# A nanobody against TdcF, replacement by replacement

TdcF is a bacterial protein. The site considered here spanned several β-strands, their neighbouring loops and one side of a helix.

Target sequence: MVFISGQLPINPATGEMPEGVSAQTEQSLKNLEAILNEAGCTFDNVVKSTCYLADMSYFGEMNAVYGKYFKGDYPARAAFAVKELPKKALVEIEMIAAK

Starting nanobody (VHH) sequence: EVQLVESGGGLVQAGDSLRLSCTASGRTFSSYLMAWFRQAPGKEREFVSVILWRSGIADYADSVRGRFSISADSAKNTVYLQMNSLKPEDTAVYYCAVPRPIVVVEDMKPEHVHHWGQGTQVTVSS

A model of the two together, with the target as the first chain:
């Protein structure tokens, strides 16, 4: 089992966070993809994800981007609104993968 | 700087239970993974358990699965290890740890740890 700590939507090369839910979700998922690949996994290996949102009103935009990263079986997913995410992020995603 | 303080160790009889606590201070926002390791006399530190402490998702080494339970209280920045049905083989110094942001449970090693606690001694007499 591969445990991946929640990924803030911060570009690791620049340290910058893009604006808006869709761009932040894309950045978080790209960060997860890099970590998955380093562990010899892809999104197909993901068995569970947890999506943390600054507000549940962002769910639709997050989900539209999220869905593009899964081609077959979808992992178990939970989505939650939290009071505040680090760096005032709008989204943060954690994942569990099985090799 | 992250600081980790373990407590709850002691001397107990085989079959007893203990609960260890680990309180984190400093900035821990970069990682939500926390782990327990242990080191028996004359042996290397070995993985015991890991938790994603916001979601509560956890995993265990095979030697403790079904006897130990890891949990978290995120409001207190504290992780717990409930140790039931203790055996003399569980005698060790137990270390709280913050690993790198990715953990492969089957291959978890001490070199994957970014921050260690000071450790708490657990002794299980027969």

All structures and effects came from computation, and none was tested by experiment. Numbering runs sequentially along each chain, not by an antibody scheme. Each round altered the parent, meaning the best design so far, and replacements were always in the nanobody.

At the start, the nanobody's CDR3 loop lay along the target's first residues like an added strand. Its Pro101, Val103 and Val105 formed backbone hydrogen bonds with target Ser5, Phe3 and Met1, respectively. Nanobody Leu33, Val50 and Leu52 gathered around target Phe3, while polar CDR2 side chains reached target Glu92 and Glu94.

## CDR2 and CDR3 along the target's strands

Round 1 changed Ser55 to Val and Ile102 to Val. The serine had hydrogen-bonded with target Tyr52 and Glu94, and the isoleucine had touched target Val2, Ile4 and Ile35. The prediction hardly moved, and the parent stayed. Val55 rested against target Thr50, Val102 lost target Val2, and nanobody Arg54 gained a salt bridge to target Glu94, which may have offset the missing hydrogen bonds.

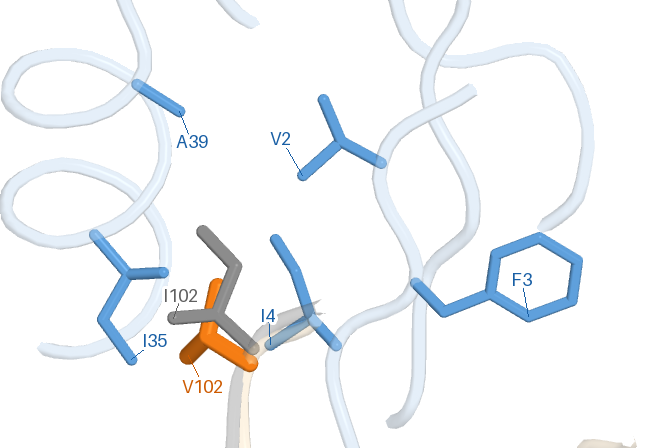
Ile102 to Val, with the old side chain gray, the new one orange, and target residues including Val2, Ile4 and Ile35 blue. These views use one predicted model apiece and draw its polar contacts as dashes; the text counts only contacts that most of the models share.

Round 2 changed Ala58 to Glu, at a position that only grazed target Phe3. The predicted loss was large, and the model could no longer place the nanobody reliably. A long, charged side chain may have been hard to accommodate near the aromatic ring.

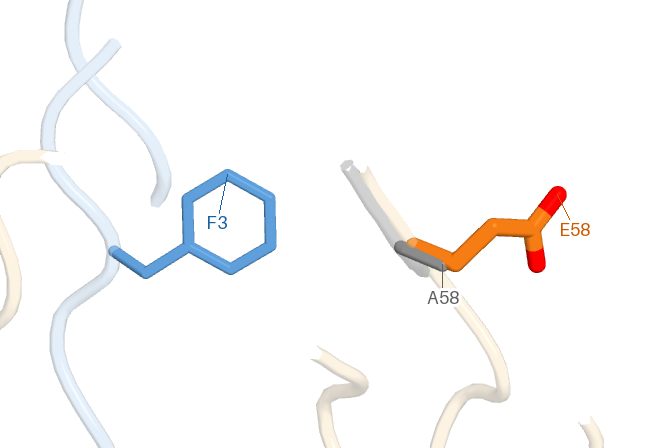
Ala58 to Glu beside target Phe3.

Round 3 paired Ala58 to Thr with Val105 to Ile. Both old residues lay by target Phe3, and the valine also bonded to the backbone of target Met1. By the model, the variant was much less likely to bind. No dependable structure emerged to show which replacement was responsible.

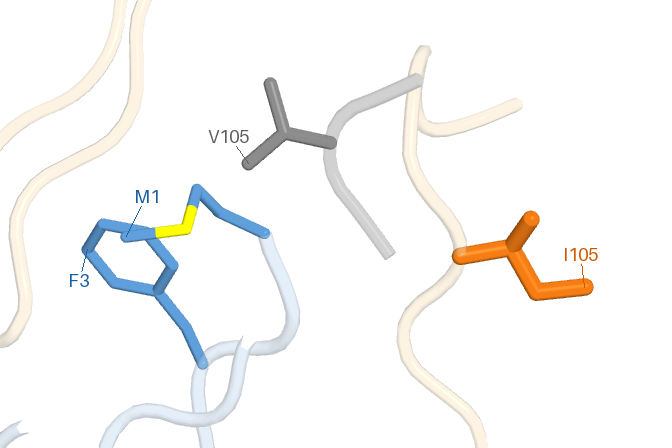
Val105 to Ile near target Met1 and Phe3, with the variant laid onto the parent's pose.

Round 4 combined Ala58 to Phe, at the fringe of target Phe3, with Val103 to Ser, where the valine had paired with that residue's backbone. A large predicted loss followed, with the binding arrangement uncertain. Bulk at position 58 or serine's weaker preference for strands could have contributed.

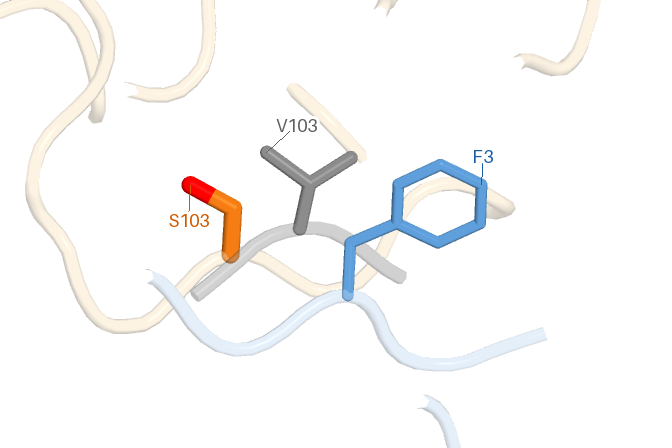
Val103 to Ser beside target Phe3.

Round 5, still on the starting design, changed Ile57 to Pro and Ile102 to Val. Ile57 had touched target Phe3, Lys48 and Ile96, and Ile102 had met target Val2, Ile4 and Ile35. This was a predicted gain, and both replacements were carried forward. Pro57 gave up target Phe3, Val102 gave up target Val2, and nanobody Arg54 added a hydrogen bond to target Tyr52. Proline may have steadied CDR2 by restricting its backbone, although it was never tested alone.

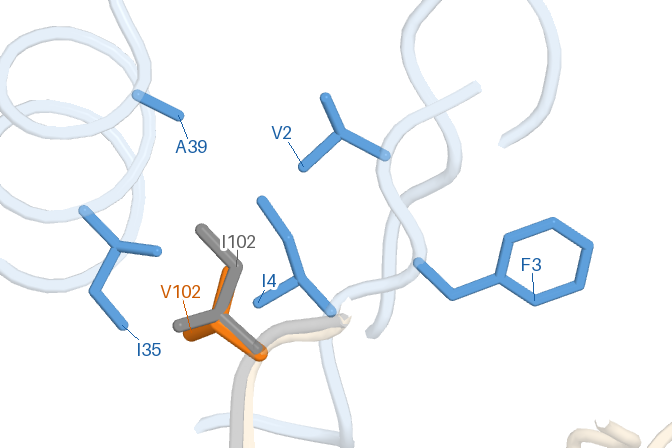
Ile102 to Val among target Val2, Phe3, Ile4, Ile35 and Ala39.

## The polar patch around target Ser5 and Glu94

Round 6 changed Ser55 to Tyr and Asp59 to Trp. The serine had hydrogen-bonded to target Glu94, and the aspartate had leaned on target Phe3. The model found binding much less likely and gave no trustworthy placement. The aromatic rings may have been too large for spaces that had held short side chains.

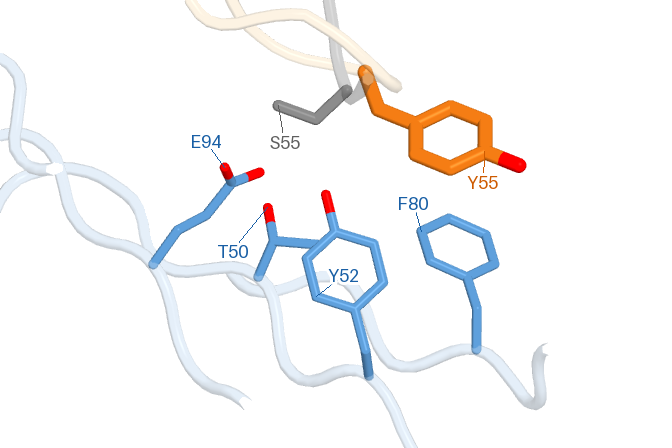
Ser55 to Tyr near target Thr50, Tyr52, Phe80 and Glu94.

Round 7 changed Tyr32 to Thr in CDR1, where the tyrosine had bonded to target Ser5 through its backbone. The result was a predicted gain and a new parent. Thr32 kept that bond and added hydrogen bonds to target Ser5, Glu94 and the backbone of Gly6. Nanobody Ser30 reached target Pro86, while Arg54 lost its hydrogen bond to target Tyr52 and Val102 lost target Ile4. Threonine carries its hydroxyl close to the backbone, which probably suited polar partners that tyrosine overshot.

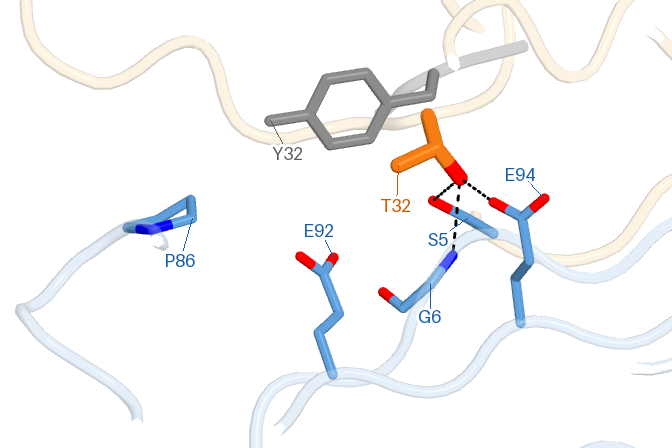
Tyr32 to Thr near target Ser5, Gly6, Pro86 and Glu94.

## The CDR3 backbone pairing and neighbouring loops

Round 8 changed Pro101 to Met, where the proline had paired with the backbone of target Ser5. Predicted binding was essentially unchanged, so the parent was retained. Met101 preserved the bond and also laid its side chain against that serine. A small polar residue probably offered methionine little useful surface.

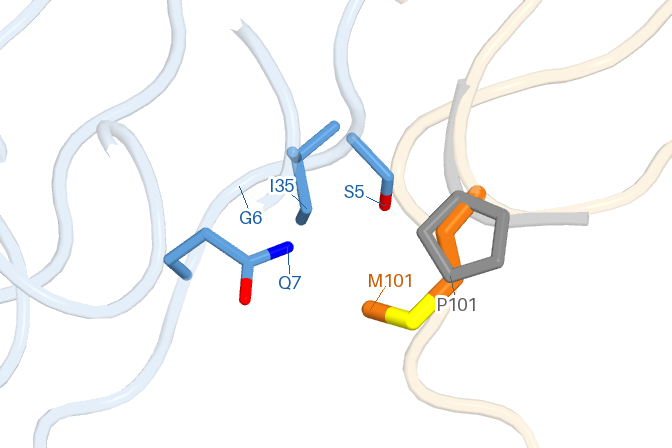
Pro101 to Met near target Ser5, Gly6, Gln7 and Ile35.

Round 9 changed Pro101 to Ser and Val103 to Tyr, the backbone partners of target Ser5 and Phe3. The pair brought a large predicted loss. Ser101 had no stable contact, and Tyr103 lay against target Val2, Ile4, Ile35, Glu38 and Ala39. The backbone bonds passed to nanobody Val102 and Val104, so the pairing had slipped by one residue. Nanobody Ser30, Thr32 and Val50 lost target Pro86, Glu94 and Phe3, respectively. The tyrosine may have drawn the loop out of register as it settled by the helix.

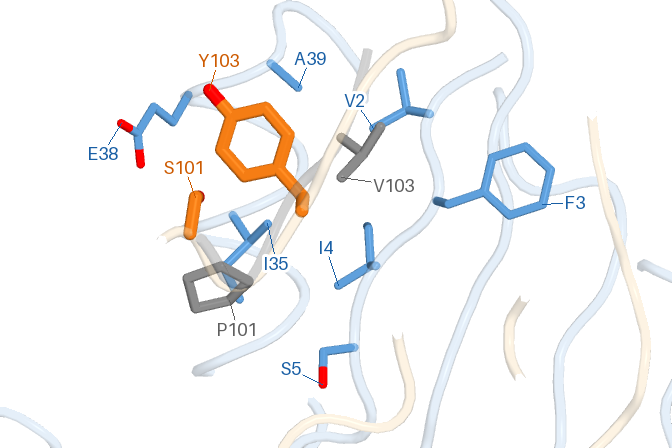
Val103 to Tyr and Pro101 to Ser, with target residues including Phe3, Ser5, Ile35 and Glu38.

Round 10 changed Thr32 to Tyr and Pro57 to Val. The threonine had bonded with target Ser5, Gly6 and Glu94, and the proline had touched target Lys48 and Ile96. This variant was less likely to bind, by the model. Val57 added target Phe3, but Tyr32 kept only the backbone bond to target Ser5, and nanobody Ser30 lost target Pro86. Removing threonine's hydrogen bonds was a likely cause, given round 7, though the valine's share remained unknown.

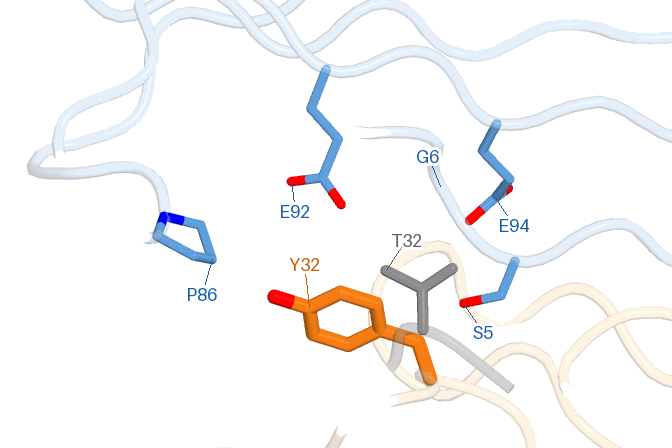
Thr32 to Tyr near target Ser5, Gly6, Pro86 and Glu94.

Round 11 changed Pro101 to Ser and Val103 to Ile, again opposite the backbones of target Ser5 and Phe3. It gave a predicted loss, smaller than in round 9. Both backbone bonds survived and Ile103 added side-chain contact with target Phe3, while nanobody Val104 lost target Val2. Serine may have loosened the loop, or isoleucine may have nudged its neighbour away.

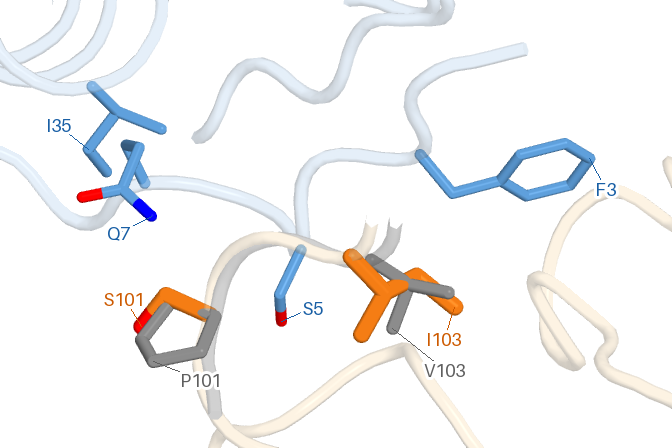
Pro101 to Ser and Val103 to Ile near target Phe3, Ser5, Gln7 and Ile35.

## Between the target's first strand and its helix

Round 12 changed Arg54 to Met and Val102 to Leu. The arginine had touched target Tyr52 and formed a salt bridge with target Glu92, while the valine had reached only target Ile35. The prediction stayed level, and neither replacement was kept. Met54 retained only the tyrosine contact, Leu102 extended to target Glu38 and Ala39, and nanobody Arg100 gained a salt bridge to target Glu38. Nanobody Val104 lost target Val2. These gains and losses may have cancelled.

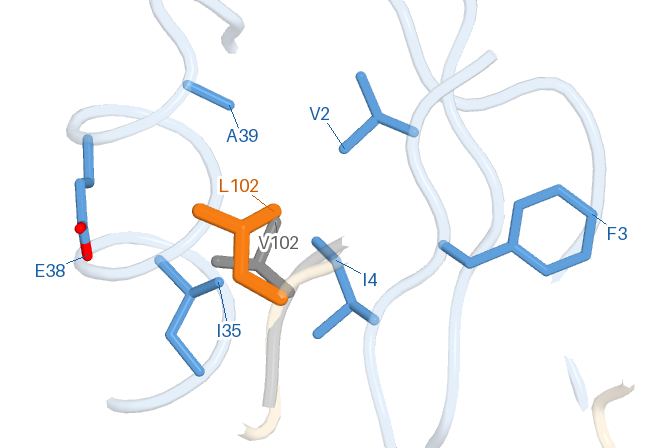
Val102 to Leu, with target residues including Ile35, Glu38 and Ala39.

Round 13 changed Ser30 to Asp and Val102 to Phe. The old residues had touched target Pro86 and Ile35, respectively. By the model, the variant was more likely to bind, and it became the parent. Asp30 added target Leu8, and Phe102 spanned target Val2 and Ile4 on the strand and Ile35, Glu38 and Ala39 on the helix. A hydrogen bond to target Ser5 passed from nanobody Thr32 to Ser31. The broad ring plausibly filled this largely hydrophobic space, but the round could not separate the two replacements.

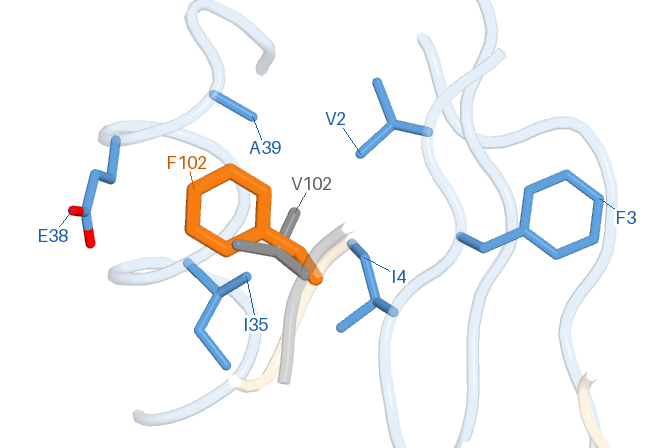
Val102 to Phe among target Val2, Ile4, Ile35, Glu38 and Ala39.

Round 14 changed Phe102 to Ile, exchanging the ring that lay between strand and helix. A predicted loss resulted, so phenylalanine stayed. Ile102 reached only target Val2 and Ile35, nanobody Asp30 lost target Leu8, and the bond to target Ser5 returned to nanobody Thr32. Because Asp30 was still present, this comparison supported a contribution from the ring itself, probably through its wider reach.

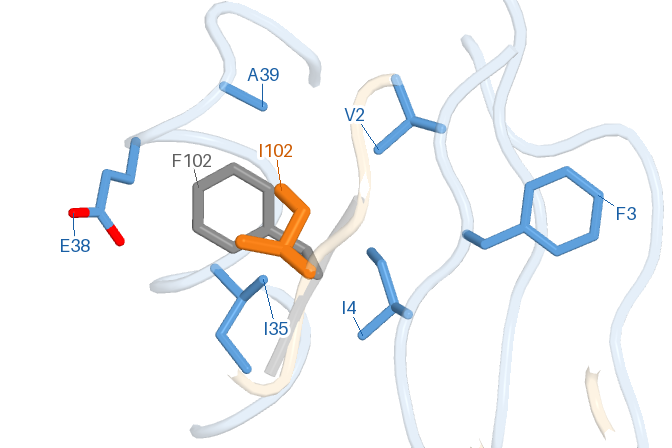
Phe102 to Ile among target Val2, Ile4, Ile35, Glu38 and Ala39.

## The sheet face around target Phe3 and its rim

Round 15 changed Leu33 to Gln and Leu52 to Lys. Leu33 had covered target Phe3, Ile4 and Ser5, and Leu52 had covered target Phe3, Glu94 and Ile96. The predicted loss was large, and the model settled on no reliable complex. Burying polar or charged groups against this mostly nonpolar surface probably cost too much, even with a glutamate nearby.

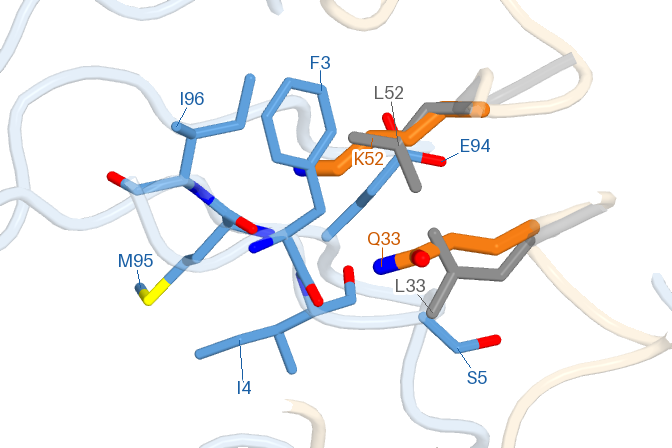
Leu52 to Lys and Leu33 to Gln near target Phe3, Ile4, Glu94 and Ile96, with the variant laid onto the parent's pose.

Round 16 changed Asp59 to Ile and Pro101 to Gly. The aspartate had touched target Phe3, and the proline had paired with target Ser5. Binding became much less likely, by the model. Ile59 met target Met1 and Phe3, and Gly101 kept the backbone bond. Nanobody Pro57 traded target Lys48 for Phe3, which nanobody Val105 no longer covered. These modest shifts did not explain the size of the loss, though glycine's flexibility may have mattered.

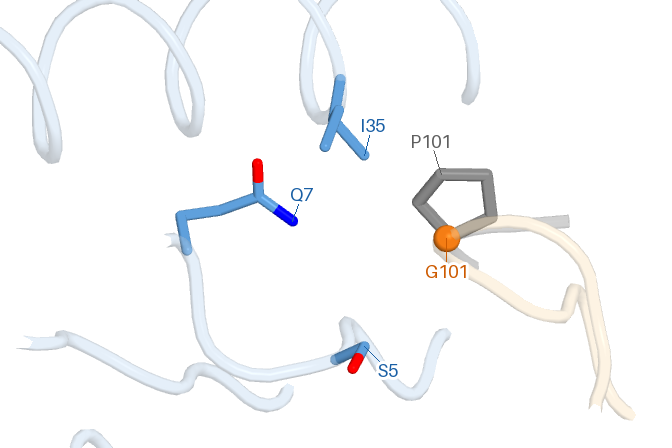
Pro101 to Gly near target Ser5, Gln7 and Ile35.

Round 17 changed Arg54 to Lys and Ala58 to Val. The arginine had engaged target Tyr52 and Glu92, and the alanine had just brushed target Phe3. There was no appreciable predicted change, and the parent stood. Lys54 preserved both the tyrosine contact and the salt bridge, and Val58 remained peripheral. Each replacement probably kept enough of the original chemistry, a positive charge in one case and a compact nonpolar group in the other.

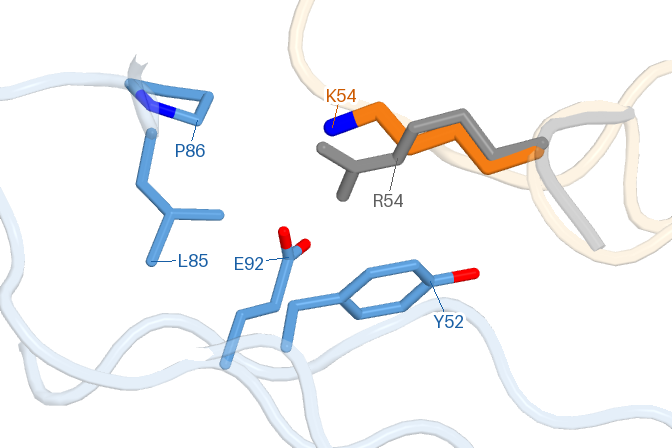
Arg54 to Lys near target Tyr52, Leu85, Pro86 and Glu92.

## The whole interface

The best design came from round 13. Its net replacements were Ser30 to Asp, Tyr32 to Thr, Ile57 to Pro and Ile102 to Phe. Together they gave a large predicted gain over the start, with a confidently modelled interface.

Final nanobody sequence: EVQLVESGGGLVQAGDSLRLSCTASGRTFDSTLMAWFRQAPGKEREFVSVILWRSGPADYADSVRGRFSISADSAKNTVYLQMNSLKPEDTAVYYCAVPRPFVVVEDMKPEHVHHWGQGTQVTVSS

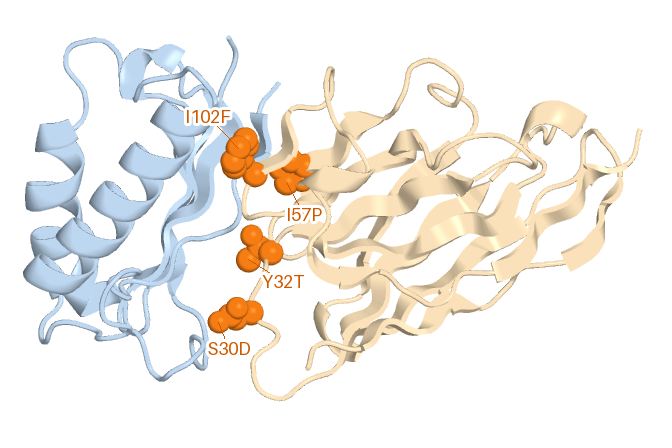
The final complex, with the target pale blue, the nanobody pale orange and the side chains that differ from the start as orange spheres.

The predictions favored a CDR3 paired in register with target Met1, Phe3 and Ser5. Valines suited nanobody positions 103 and 105, proline or methionine suited 101, and phenylalanine at 102 bridged the target's strand and helix. They also favored threonine at 32 for the polar patch, and keeping the leucines at 33 and 52 over target Phe3. Nanobody Pro57 and Asp30 accompanied gains but were never isolated, and position 54 tolerated lysine or methionine in the combinations tried.

The predictions argued against glutamate at nanobody position 58, tyrosine at 32 and trading the ring at 102 for isoleucine. On the weaker evidence of paired replacements, they also disfavored polar residues at 33 and 52, large aromatics at 55, 58, 59 and 103, and glycine or serine where CDR3 paired with the target's backbone.